# Nanobody substitutions against a bacterial IS200-like transposase domain protein

The starting design is a nanobody (VHH) that sits against a largely helical face of its target, a bacterial transposase IS200-like domain-containing protein. All structures and outcomes here are computed, and only experiments could confirm them.

Target sequence: MPGPLHFSRRNLPHFRLDGASYFITWRLHPTQKELSETERDGVVAILRRFEGHRYRLHGYVVMNDHVHVMVEAVEPWRLHQILHSWKSFSAYTLQRRYGRLGSVWQDESFDRVIRDEAEYAEKRTYILNNPAKRWPNMAGYPWVWAVGE

Starting nanobody: EVQLQASGGGLVQAGGSLRLSCAASGRTFDIVETAWFRQAPGKEREFVTAIQLIVDFTSYTDSVKGRFTISRDNAKNTVYLEMNSLKPEDTAVYYCATRDLDSISPDYEVKDFDYWGQGTQVTVSS

Here is the predicted structure of the unmutated complex.
């Protein structure tokens, strides 16, 4: 059910014209060591590779052991294809370049349709604040971004 | 459609060097990895080396490590293979191939690559 478009038409153009946006989370397999800084660079590069062509990113954070993304699929691509490609290619990269063994990511991923402006703002804020919540004394976390930053 | 043009082959004496080029044209935006394969007479086409274009890393088959170097020039949509210390057993037709994100796998098999160039002959004499 769409949110109150009257209040938020200028703030939610993506819901009206570009299709549904999703909030997605996936996690490292419990057997894996935390992602290094260079590994997080690689995951960000993979997330950004087809931005504007297969999907439009609204935000992301690559944490030490999990990833959150706000994303809008672009036709004809579907969310599950995009997520599968991100997880498959990043697992391949982590295994081949960084020597990881076994399953890199947990098989399960969580996704949720973002239905209105309030939920969009909540998830955007959640993504942007995630590093400070985890590491309150860290200055500048490079692997986080959202539209309007 | 992606079109690939492989060039730079030739005849060289053992210990010599050659530089191969693989120029890509067409819908090159989707390319995420470029590889070189080779096929000696009577043998199956085999993997030689690859370069991943997103995180910029390379893979080599054991027999060429330390002698061959793969590199890229994104402005020209071209991948290079510098072959040094060439041996007669490097004699083969060399093919470049590319794959997109949806074809990525841990394997470097012929079936895993989407587009192929025509080969360029490398002959290394004793």
């Amino acid at each position: 059910m769409p949110g109150p478009l009257h209040f938020s038409r200028r703030n939610l153009p993506h819901f009206r014209l570009d299709g549904a946006s999703y909030f997605i989370t996936w996690r490292l397999h419990p057997t894996q060591k935390e992602l290094s800084e260079t590994e997080r660079d690689g995951v960000v590069a993979i997330l950004r590779r087809f931005e504007g062509h297969r999907y439009r990113l609204h935000g992301y954070v690559v944490m030490n052991d999990h990833v959150h993304v706000m994303v809008e699929a672009v036709e004809p691509w579907r969310l599950h294809q995009i997520l599968h490609s991100w997880k498959s290619f990043s697992a391949y990269t982590l295994q081949r370049r960084y020597g990881r063994l076994g399953s890199v990511w947990q098989d399960e991923s969580f996704d949720r349709v973002i239905r209105d402006e309030a939920e969009y703002a909540e998830k955007r804020t959640y993504i942007l604040n995630n590093p400070a919540k985890r590491w309150p004394n860290m200055a500048g976390y490079p692997w986080v971004w959202a539209v309007g930053e | 459609e992606v079109q690939l043009q492989a060039s730079g082959g030739g005849l060289v004496q053992a210990g010599g060097s050659l530089r191969l080029s693989c120029a890509a044209s067409g819908r090159t935006f989707d390319i995420v990895e470029t590889a070189w394969f080779r096929q000696a007479p009577g043998k199956e086409r085999e993997f030689v080396t690859a370069i991943q274009l997103i995180v910029d890393f390379t893979s080599y088959t054991d027999s060429v490590k330390g002698r061959f170097t793969i590199s890229r020039d994104n402005a020209k949509n071209t991948v290079y293979l510098e072959m040094n210390s060439l041996k007669p057993e490097d004699t083969a037709v060399y093919y470049c191939a590319t794959r997109d994100l949806d074809s990525i796998s841990p394997d470097y098999e012929v079936k895993d690559f989407d587009y192929w160039g025509q080969g360029t002959q490398v002959t290394v004499s004793s």

Numbering runs sequentially along each chain, with no antibody scheme. The binder's V32 in CDR1, Q52 and I54 in CDR2, and L101 and I104 in CDR3 gather around target F89. To one side, CDR1 forms backbone hydrogen bonds with target R49. To the other, binder E33, F57 and Y108 meet target Y92, with the latter two also reaching R96. This design is the current lead until a mutant outranks it, and each mutant is built from and compared with the lead of the moment.

1. F29L with P106I scores far below the starting design. In the lead, binder F29 rests against target R49, F50 and H53, and the P106 backbone hydrogen-bonds to target R96. The mutant cannot be placed reliably. Losing an aromatic surface or loosening CDR3 by removing proline could each be responsible.

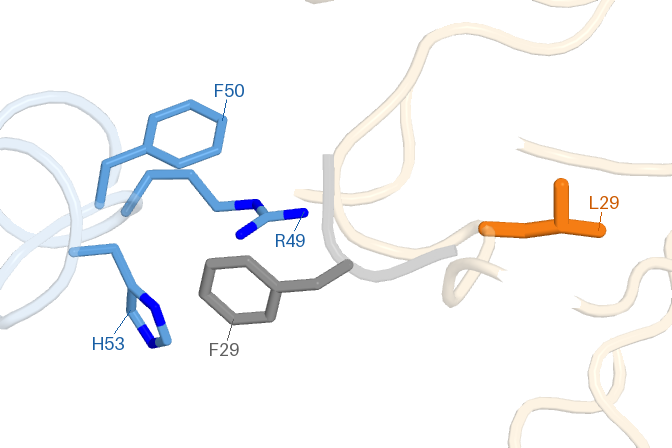
F29L is overlaid on the earlier pose beside target R49, F50 and H53, with the old side chain gray, the new one orange and target residues blue. Here and below, any dashes link polar atoms that lie close in one sampled model; the description keeps to bonds found in a majority of the models.

2. E33Y with V55S is expected to hurt greatly. Binder E33 hydrogen-bonds to target Y92, while V55 lies against target G42 and T93. No dependable pose emerges for the mutant. Tyrosine may crowd the first site, or serine may offer too little nonpolar surface at the second.

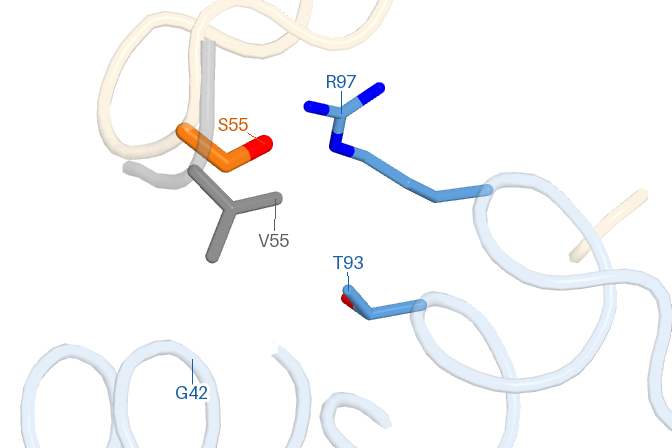
V55S is overlaid on the earlier pose near target G42, T93 and R97.

3. V55Y with L101E ranks far lower. Binder L101 nestles against target F50, S85 and F89, a mostly aromatic patch where burying a charge should be costly. Tyrosine may also be too large for the space V55 occupies. The mutant's placement is uncertain, and neither substitution can be singled out.

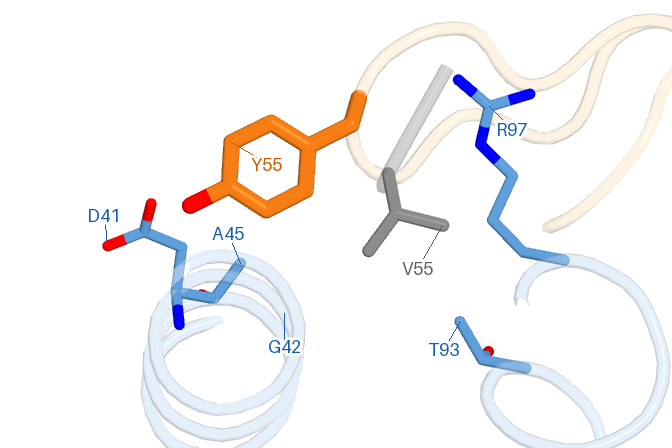
V55Y is shown with target D41, G42, A45, T93 and R97.

4. I104F scores about level with the current lead and is not kept. Either side chain contacts target F89 and Y92. Elsewhere, binder D30 gains a salt bridge to target R54 and P106 meets target Y92, while E33 loses its hydrogen bond to that tyrosine. These shifts may cancel out.

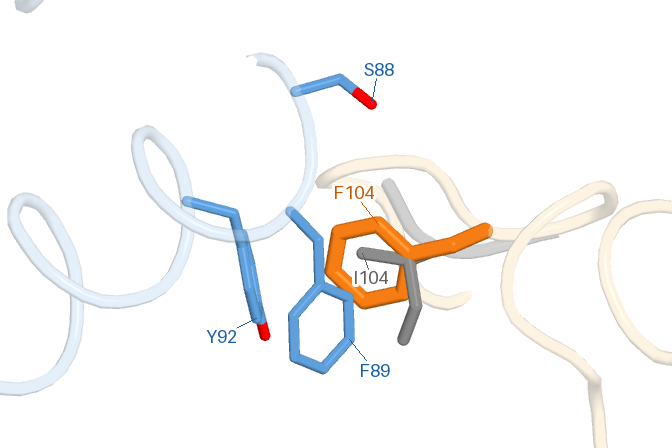
I104F is shown beside target S88, F89 and Y92.

5. D102E with I104F ranks higher and becomes the current lead. Binder D102 forms a salt bridge with target R54 and a hydrogen bond with S85, whereas the longer E102 lies against target W77 and hydrogen-bonds to Q81. Target R54 pairs with binder D30, and F104 covers target S88, F89 and Y92. Since I104F alone is neutral, the gain appears to come from D102E, at least alongside the phenylalanine.

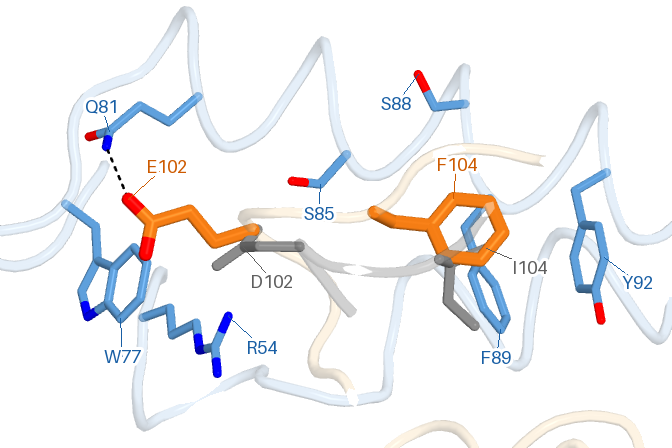
D102E and I104F are shown with target R54, W77, Q81, F89 and Y92.

6. V32R is far inferior by the score. Binder V32 tucks against the rings of target F50 and F89. The mutant has no trustworthy pose, but a long, charged arginine probably cannot fit a site suited to a small hydrophobic group.

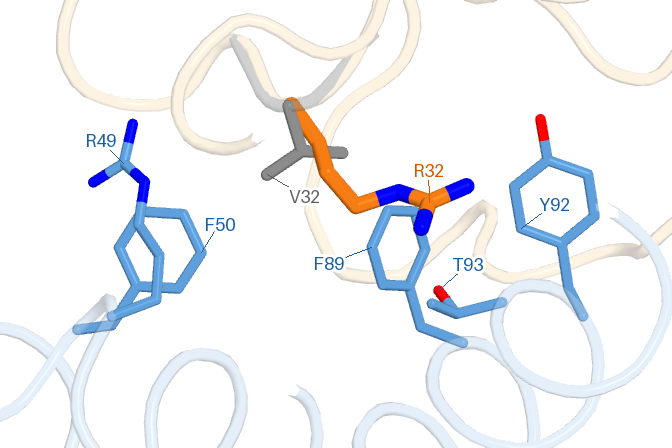
V32R is overlaid on the earlier pose near target R49, F50 and F89.

7. F57L scores far below the current lead. Binder F57 spans target Y92, R96 and R97, and flat rings often pair well with arginine side chains. Leucine remains hydrophobic but lacks that face, a plausible explanation that the mutant's uncertain placement cannot confirm.

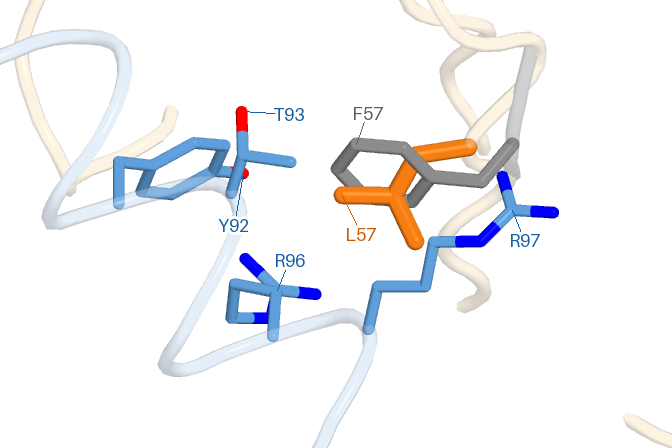
F57L is shown with target Y92, T93, R96 and R97.

8. I54L with Y108G ranks far lower. Binder I54 fits among target A45, I46, R49 and F89, while Y108 hydrogen-bonds to target Y92 and leans on it and R96. Glycine removes that side chain entirely, and leucine changes the branching at 54. Either could matter, and the mutant's pose is unresolved.

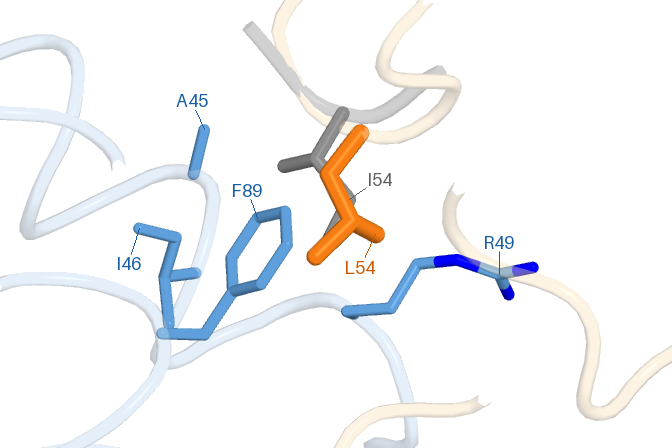
I54L is shown among target A45, I46, R49 and F89.

9. F104L with D107K is expected to hurt substantially. Leucine removes the binder ring covering target S88, F89 and Y92. Binder D107 only grazes target R96, but lysine would bring a positive charge near that arginine. Without a reliable pose, both explanations remain tentative.

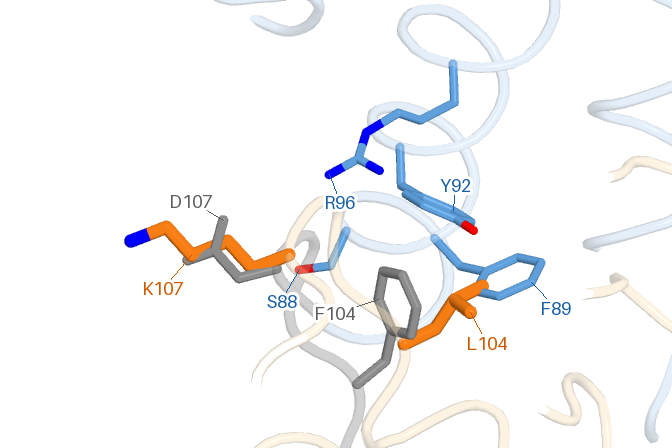
F104L and D107K are overlaid on the earlier pose with target S88, F89, Y92 and R96.

10. E33I with Y108E scores below the current lead. Binder position 33 loses its hydrogen bond to target Y92 and gains contact with F89. Binder E108 keeps the tyrosine's contacts and adds a salt bridge to target R96, while F57 slips off target Y92. The lost hydrogen bond may outweigh the new charge pair, though the two substitutions cannot be separated.

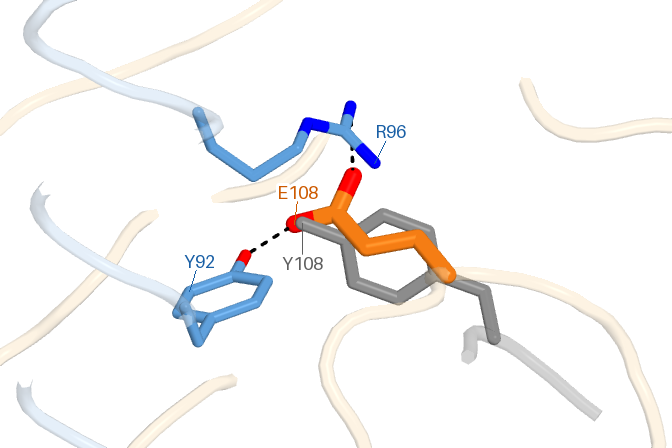
Y108E is shown beside target Y92 and R96.

11. Y108R is superior by the score and is carried forward. Binder R108 still lies along target Y92 and R96, despite sharing the latter's charge. Binder R99 gains a hydrogen bond to target Y92, as does the F104 backbone to target S88, while F57 loses contact with target Y92 and P106 its bond to target R96. The benefit may come from CDR3 settling differently, since charge alone would argue against it.

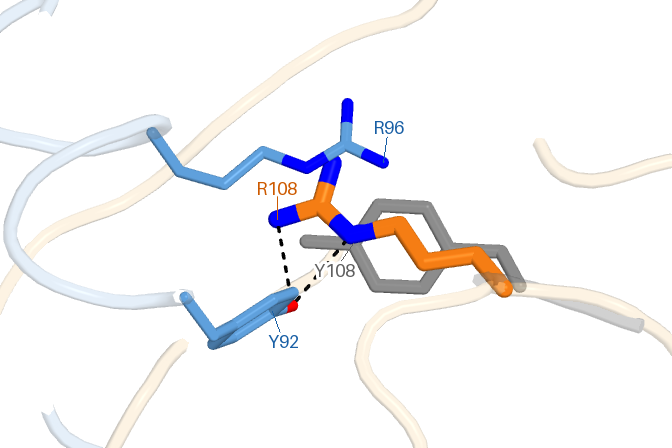
Y108R is shown beside target Y92 and R96.

12. I54V with S103A is expected to help, and both join the current lead. Binder V54 retains the isoleucine's contacts with target A45, I46, R49 and F89. Like the serine before it, A103 only brushes target H84 and S85. The contacts explain neither the gain nor which substitution supplies it.

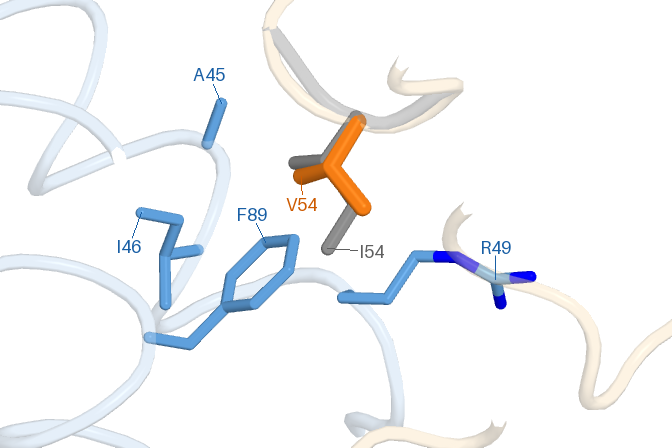
I54V is shown among target A45, I46, R49 and F89.

13. F104Y ranks far lower. The binder's ring still meets target F89 and Y92, but the residue loses its contact and backbone hydrogen bond with target S88. Target Y92 also loses its hydrogen bond to binder R99 and its close packing with E33. The added hydroxyl probably forces a shift in a snug site.

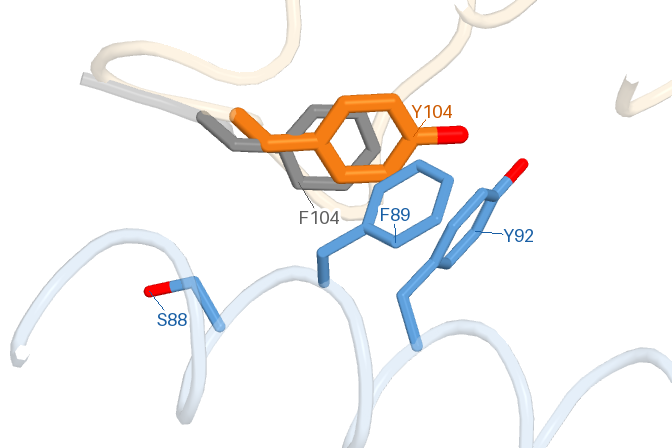
F104Y is shown beside target S88, F89 and Y92.

14. L101N with A103E scores far below the current lead. Binder L101 contacts target F50, S85 and F89 and makes a backbone hydrogen bond to S85, whereas N101 scarcely reaches F89. Binder R99 also loses its bond to target Y92. New contacts, from E103 to target H84 and from the V55 backbone to target R97, apparently cannot compensate. Lost hydrophobic packing is a likely cause, consistent with mutant 3.

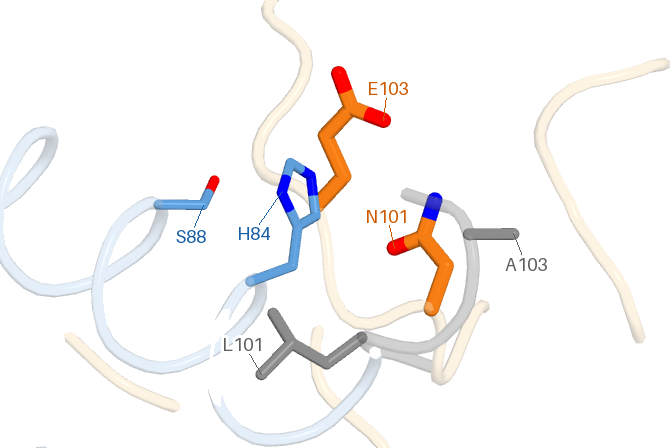
L101N and A103E are shown near target H84 and S88, with the old binder overlaid on the new pose.

15. Q52N with F104I is inferior by the score. Binder N52 preserves the contact with target F89 and the hydrogen bond to T93, but I104 gives up target S88. Binder L101 loses its backbone bond to target S85 and V55 its contact with target I46, although the V55 and P106 backbones gain bonds to target R97 and R96, respectively.

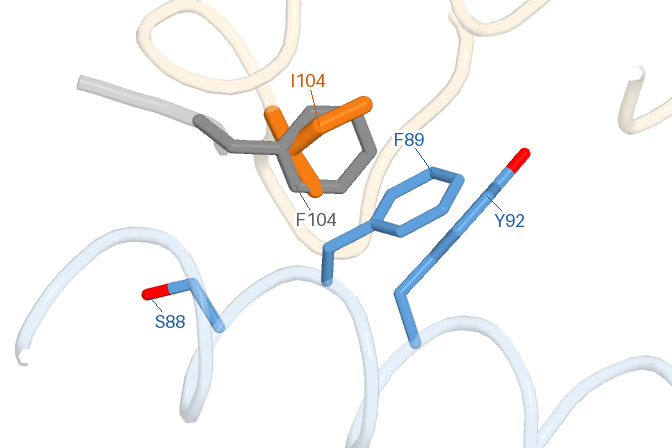
F104I is shown beside target S88, F89 and Y92.

16. Q52N alone scores above the current lead and is kept. The shorter amide still touches target F89 and hydrogen-bonds to T93, and binder V55 loses contact with target I46, so the contacts do not explain the gain. The result does point to F104I as the liability in mutant 15.

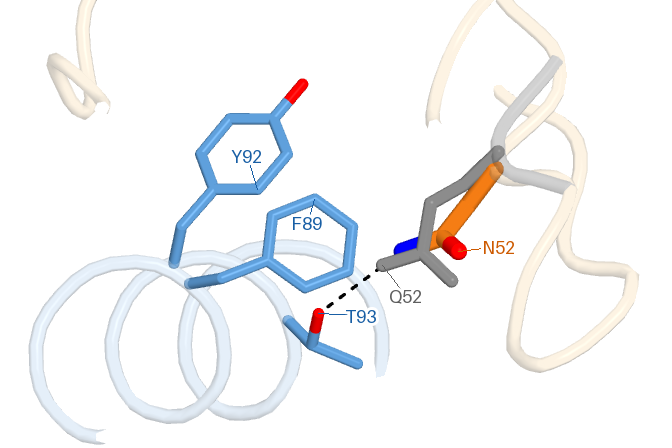
Q52N is shown with target F89, Y92 and T93.

Mutant 16 is the best design overall, carrying Q52N, I54V, D102E, S103A, I104F and Y108R. It ranks far above the start, and its interface is predicted with confidence.

Final nanobody: EVQLQASGGGLVQAGGSLRLSCAASGRTFDIVETAWFRQAPGKEREFVTAINLVVDFTSYTDSVKGRFTISRDNAKNTVYLEMNSLKPEDTAVYYCATRDLEAFSPDREVKDFDYWGQGTQVTVSS

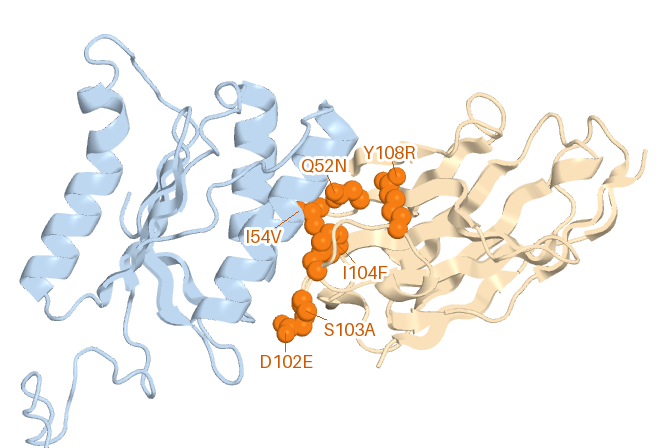
The final complex is shown with the target pale blue, the binder pale orange and the side chains that differ from the start as orange spheres.

For this target, the predictions favor a closely fitted hydrophobic core around target F50, F89 and Y92. The binder supplies it with compact valines at 32 and 54, leucine at 101 and phenylalanine at 104. Once the surrounding substitutions are in place, that phenylalanine is preferred to isoleucine and strongly preferred to tyrosine. An aromatic ring at binder 57 is favored against target R96 and R97, and F29 covers target F50 and H53.

Around the core, the predictions favor binder glutamate at 102 reaching target W77 and Q81, asparagine at 52 bonding to target T93, and arginine at 108 joining E33 and R99 around target Y92. Binder D30 and D100 pair with target R54. The predictions disfavor arginine at 32 and, on the evidence of paired substitutions only, polar or charged residues at 101 and serine or tyrosine at 55.